The target was a DUF6487 domain-containing protein from Mycoplasmatota, possibly just one domain of it: MKCPKCELEMQKGFLPVVRGRLYWAPEEERVPWNIVKKPKGSVTLSEFTVTTPKQVEAHYCVSCKMVIIPLD

The starting binder was a 126-residue nanobody: QVQLVESGGGLVQAGGSLRLSCAASGRTFSTYGTGWFRQAPGKEREIVGAISSSGRNTYYADSVRGRVTISRDYAQNTVYLQMNSLKPEDTAVYYCAALRFLMIHEGRLTYKADYWGQGTQVTVSS

The site centered on a target strand, K65 to P70, and the loop residues L71 and D72 that follow it. Around these lay the target's M1, P4, W24 and a stretch from K38 to E47. The binder's CDR3 ran along the strand, making backbone hydrogen bonds, while several binder side chains gathered around the target's L71. Numbering is sequential along each chain, with no antibody scheme. All structures and binding effects described here were inferred by computation, not observed in experiments.

## Variant 1: L102I

L102I, in CDR3, ranked far worse than the starting design. The binder's L102 had made a backbone hydrogen bond with target I69 and rested against L71. With isoleucine, no reliable complex was predicted. Branching next to the backbone may have fitted poorly in these surroundings.

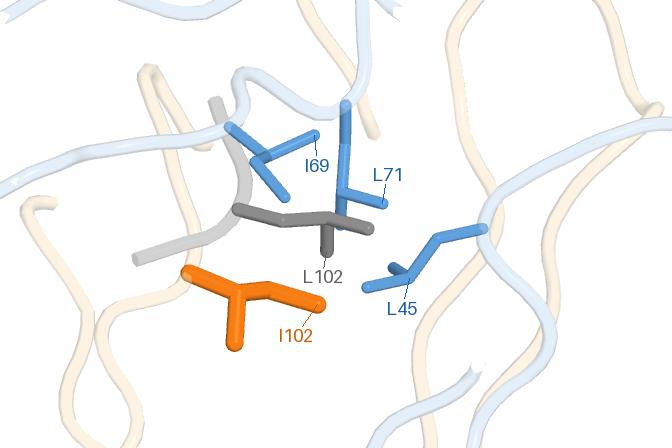
L102I near target L45, I69 and L71, with the old side chain in gray, the new one in orange and target residues in blue. Throughout, dashed lines are the polar contacts of just the one model drawn; the discussion ignores those that don't recur across predictions.

## Variant 2: Y59D

Y59D, in CDR2, sharply decreased predicted affinity. The tyrosine had covered the target's hydrophobic L45, I69 and L71, and the variant found no dependable binding position. A short, charged aspartate probably left that patch uncovered, with nothing else to compensate.

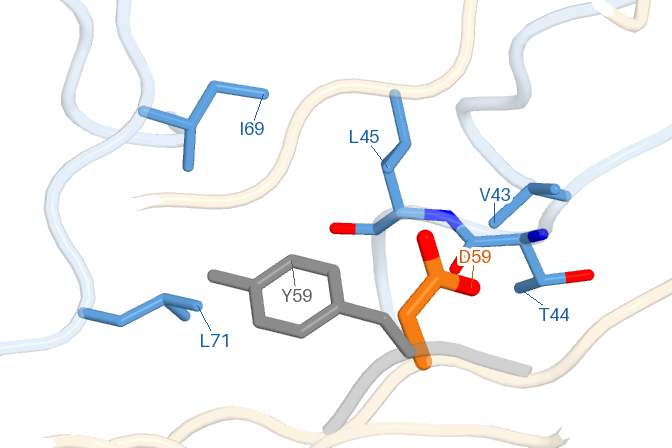
Y59D overlaid on the earlier design's pose, beside target V43, T44, L45, I69 and L71.

## Variant 3: G107M

With G107M, in CDR3, the modelled interaction got stronger. Glycine had offered only a backbone hydrogen bond to target W24. Methionine kept that bond and also lay against target E27, so the gain plausibly came from added contact by a long, flexible side chain. This variant became the current lead.

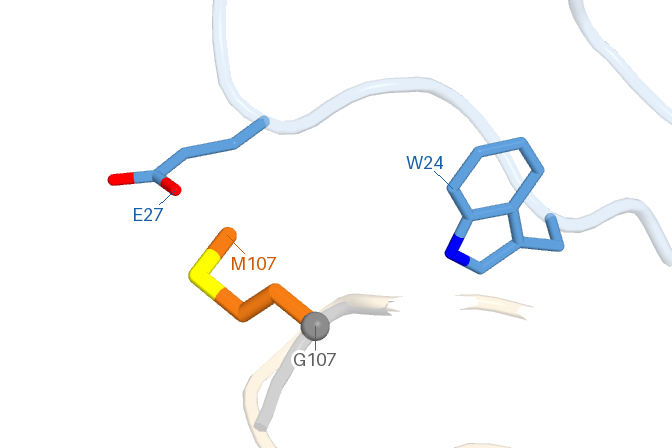
G107M next to target W24 and E27.

## Variant 4: Y59D

Y59D, now on the lead carrying M107, scored far below it. The ring's contacts with target L45, I69 and L71 were given up, and again no trustworthy pose emerged. The methionine evidently did not offset that loss.

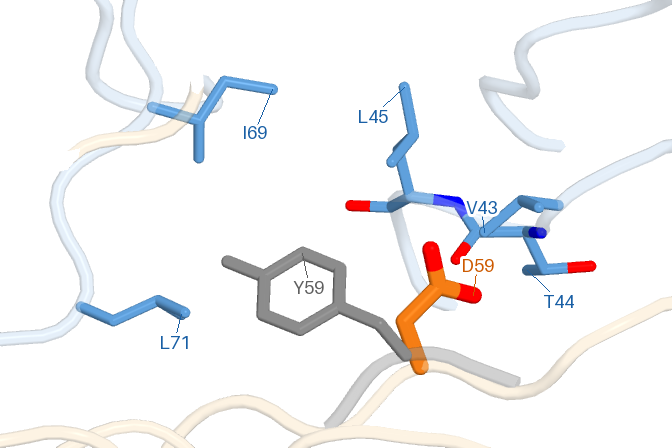
Y59D superimposed on the earlier pose, with target V43, T44, L45, I69 and L71.

## Variant 5: A50Y

A50Y, in CDR2, ranked much worse than the current lead. The alanine had only grazed target L71, and with tyrosine the binder could not be placed with confidence. Such light contact need not mean spare room: a large ring may have crowded the binder residues already surrounding L71.

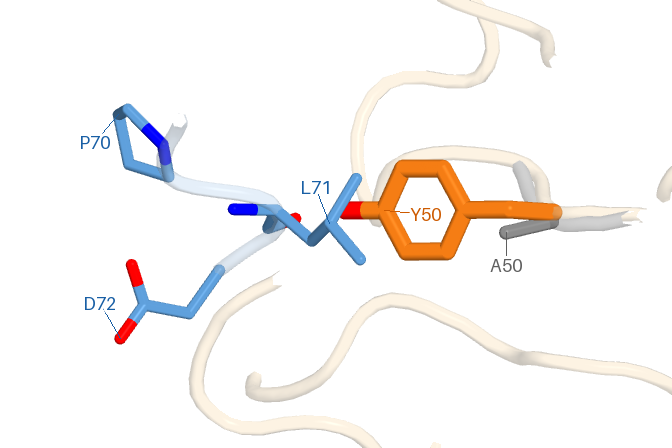
A50Y laid onto the earlier pose, near target P70, L71 and D72.

## Variant 6: R100K

R100K, in CDR3, left predicted affinity about the same. Arginine and lysine both hydrogen-bonded to target L71 and D72 backbone to backbone. A swap that preserved the positive charge and those bonds apparently changed little, and the lead kept R100.

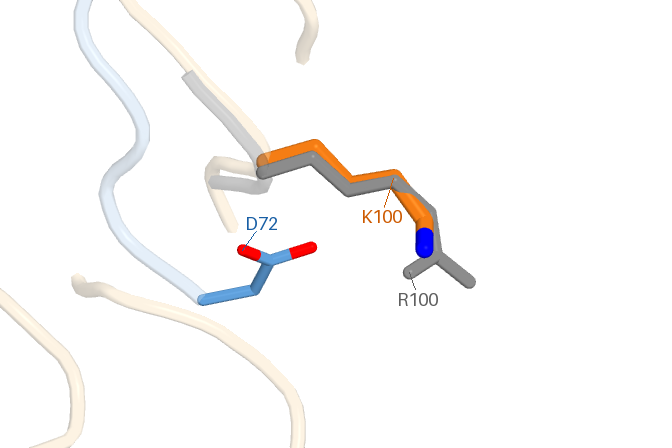
R100K beside target D72.

## Variant 7: G33I

G33I, in CDR1, made the modelled interaction far weaker. In the current lead, this glycine just brushed target L71 and D72, whereas the isoleucine variant had no convincing pose. A branched side chain may have been too bulky here, or may have disturbed the loop's shape.

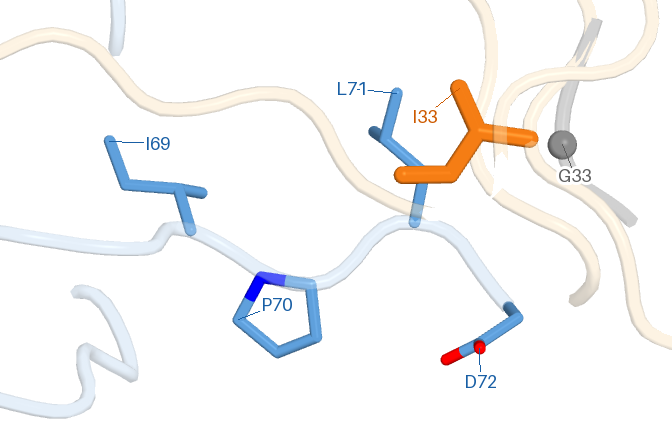
G33I overlaid on the earlier pose, near target I69, P70, L71 and D72.

## Variant 8: F101Y

F101Y, in CDR3, scored above the current lead and replaced it. Phenylalanine had touched target M1, P4 and I68, and tyrosine retained M1 and I68 but not P4. The aromatic ring still suited this nonpolar surface, though the contacts did not explain why an added hydroxyl helped.

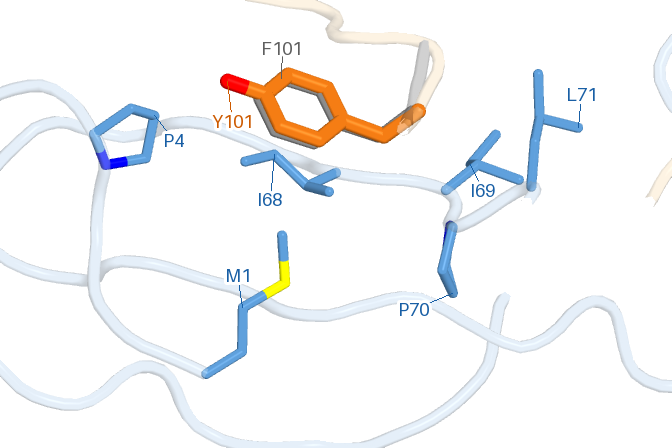
F101Y with target M1, P4 and I68 among the residues around it.

## Variant 9: S52T

The ranking was essentially unchanged by S52T, in CDR2. Both serine and threonine sat against target L71, although the binder's Y59 lost its contact with target I69 in the variant. The extra methyl group seemed tolerable but brought no advantage, so S52 stayed.

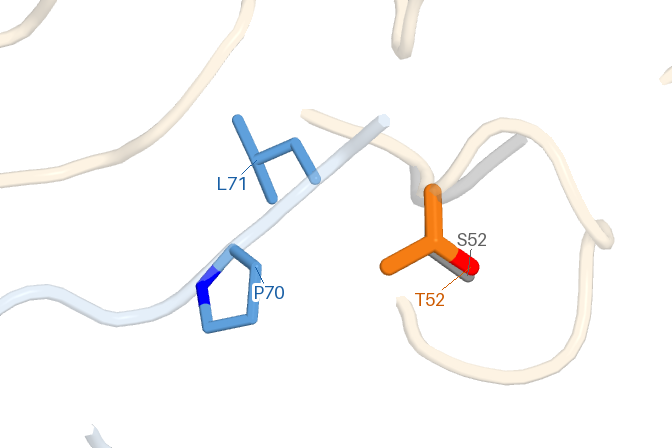
S52T next to target P70 and L71.

## Variant 10: Y59D

Y59D, on the lead carrying Y101 and M107, ranked far worse. This time a pose was obtained, but it had shifted. In place of tyrosine's contacts with target L45, I69 and L71, aspartate formed a salt bridge with K38, touched V43 and T44, and hydrogen-bonded to T44.

Elsewhere, binder S52 lost target L71, binder Y60 lost its backbone bond with target T44, and binder D62 lost its own salt bridge with K38. The new polar contacts apparently could not repay those losses.

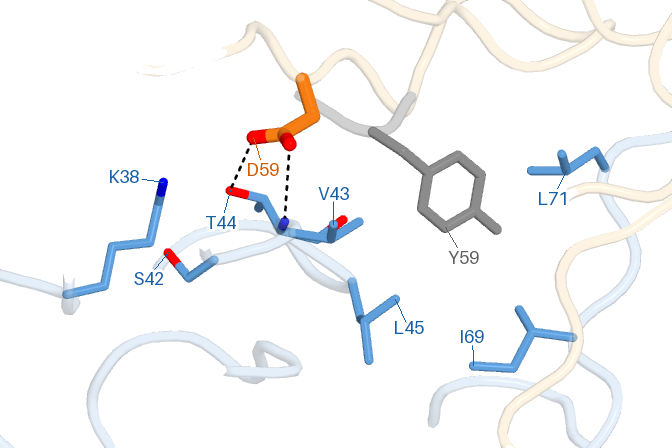
Y59D with target K38, V43, T44, L45, I69 and L71.

## Variant 11: R56L

R56L, in CDR2, scored level with the current lead. Neither arginine nor leucine made lasting contact with the target, which probably explained why removing the charge mattered so little. The substitution was not kept at this point.

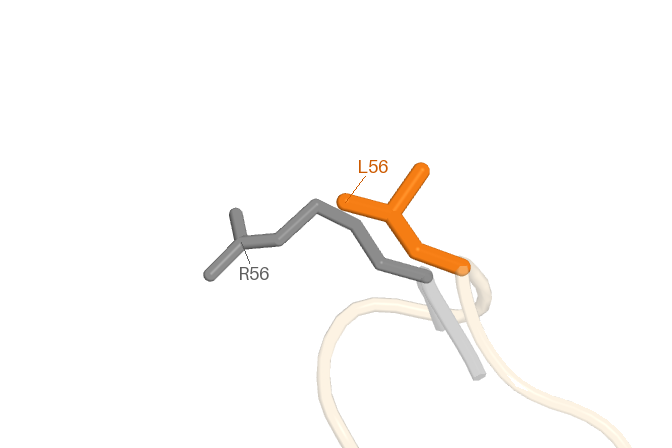
R56L, with no target residue close enough to be drawn.

## Variant 12: Y32H/R56L/Y59D/L102I

Predicted affinity increased with Y32H/R56L/Y59D/L102I, and all four substitutions passed into the current lead. In CDR1, H32 only skimmed target L71 and D72, as tyrosine had. L56 now lay against target L45, S46 and E47, where arginine had made no steady contact. D59 touched target V43 instead of L45, I69 and L71. I102 retained leucine's backbone bond with target I69 and its contact with L71.

In the binder's framework, Y60 lost its backbone bond with target T44, while D62 left target S42 and hydrogen-bonded to the backbone of G41.

Individually, Y59D and L102I had ranked far worse and R56L had been neutral. Perhaps L56 took over the covering of target L45 from Y59, letting the binder settle differently. However, Y32H was never tried alone, and no single substitution could be credited.

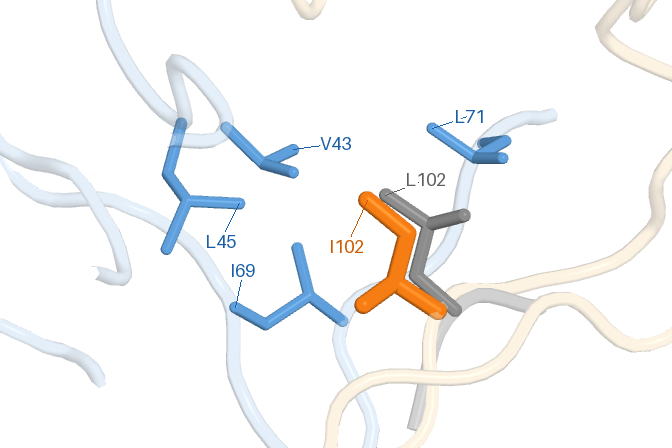
L102I in the combined variant, near target V43, L45, I69 and L71.

## Variant 13: I104W

I104W, in CDR3, scored well below the current lead. Isoleucine had leaned on target W24 while its backbone paired with V67. With tryptophan, the complex could not be modelled reliably. The large indole probably did not fit without disrupting that pairing.

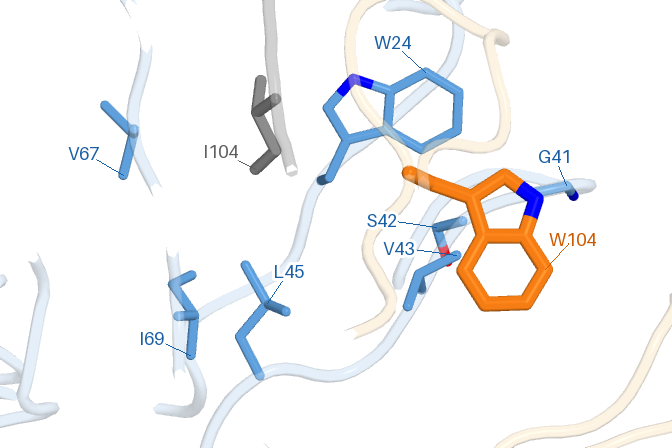
I104W superimposed on the earlier pose, with target W24, V43, L45, V67 and I69.

## Variant 14: S53H/M103V/M107Y/L109I

The modelled interaction became much weaker with S53H/M103V/M107Y/L109I. In CDR2, S53 had hydrogen-bonded to the backbone of target L71 and D72. In CDR3, M103 had covered target M66 and I68, M107 had engaged W24 and E27, and L109 had touched W24 and V43. The variant gave no credible pose. Added rings or altered branching could have spoiled the fit, but the blame could not be divided.

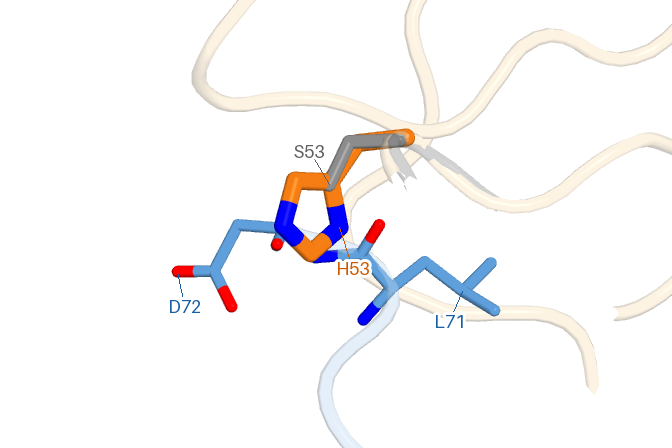
S53H laid onto the earlier pose, beside target L71 and D72.

## Variant 15: L99T

L99T, in CDR3, brought a large decrease in predicted affinity. Leucine had been part of the hydrophobic enclosure around target L71, and the threonine variant's placement was uncertain. Being shorter and more polar, threonine likely covered L71 poorly.

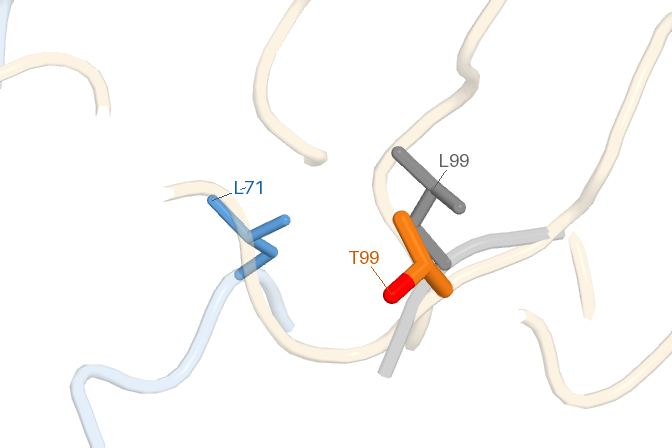
L99T overlaid on the earlier pose, next to target L71.

## Variant 16: D59G/Y101F/I104T/Y111H

D59G/Y101F/I104T/Y111H ranked far worse than the current lead. The binder's D59 had touched target V43, Y101 had met M1 and I68, I104 had contacted W24 and bonded with V67, and Y111 in CDR3 had rested on L71. No dependable pose remained. Y101F undid an earlier gain, and the other substitutions reduced side-chain size, so lost packing was a plausible cause, though none was isolated here.

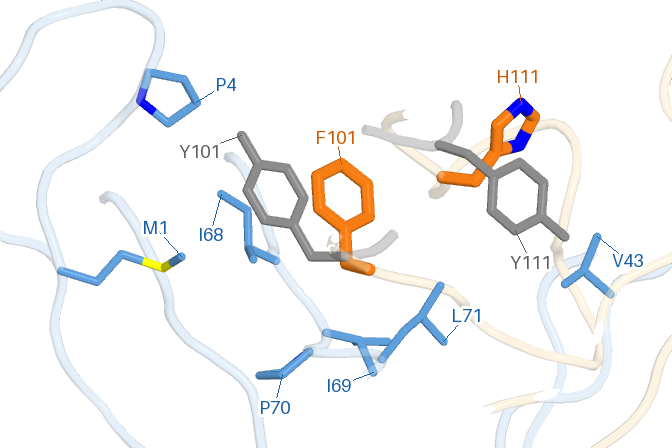
Y101F and Y111H superimposed on the earlier pose, with target M1, P4, V43, I68 and L71.

## The final design

The best design was variant 12, carrying Y32H/R56L/Y59D/F101Y/L102I/G107M. It ranked far better than the start, and its interface was predicted with confidence.

Its sequence was: QVQLVESGGGLVQAGGSLRLSCAASGRTFSTHGTGWFRQAPGKEREIVGAISSSGLNTDYADSVRGRVTISRDYAQNTVYLQMNSLKPEDTAVYYCAALRYIMIHEMRLTYKADYWGQGTQVTVSS

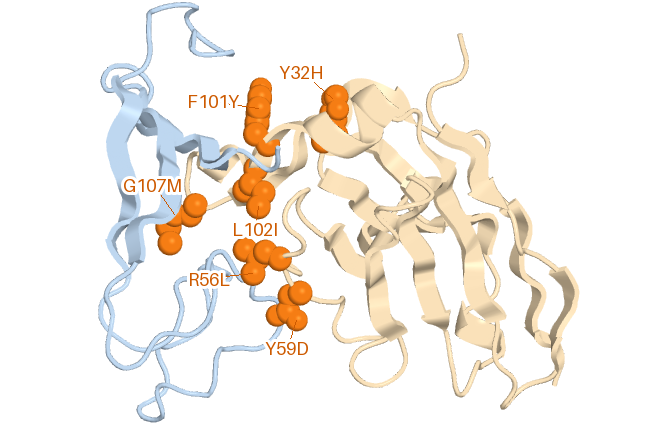
The final complex, with the target in pale blue, the binder in pale orange and side chains that differ from the start as orange spheres.

## What the target wanted

The predictions favored a CDR3 paired along the target's backbone, with binder positions 100, 102 and 104 bonding to target L71, I69 and V67, and H105 bonding to C64. They also favored enclosing target L71 with the binder's S52, L99, I102 and Y111. Nearby, G33 and A50 were best left small, and S53 supplied further hydrogen bonds.

Along CDR3, the favored side chains were mostly nonpolar or aromatic: tyrosine at 101 against target M1 and I68, methionine at 103 against M66 and I68, isoleucine at 104 and leucine at 109 against W24, and methionine at 107 reaching E27. Target L45 seemed to need a hydrophobic partner, either the binder's Y59 or, in the final combination, L56. Lysine at 100 and threonine at 52 were tolerated without gain.

The predictions argued against bulk at binder positions 33, 50 and 104, and against a short polar residue at 99. Y59D and L102I were to be avoided as lone substitutions, and were favored only in combination with Y32H and R56L.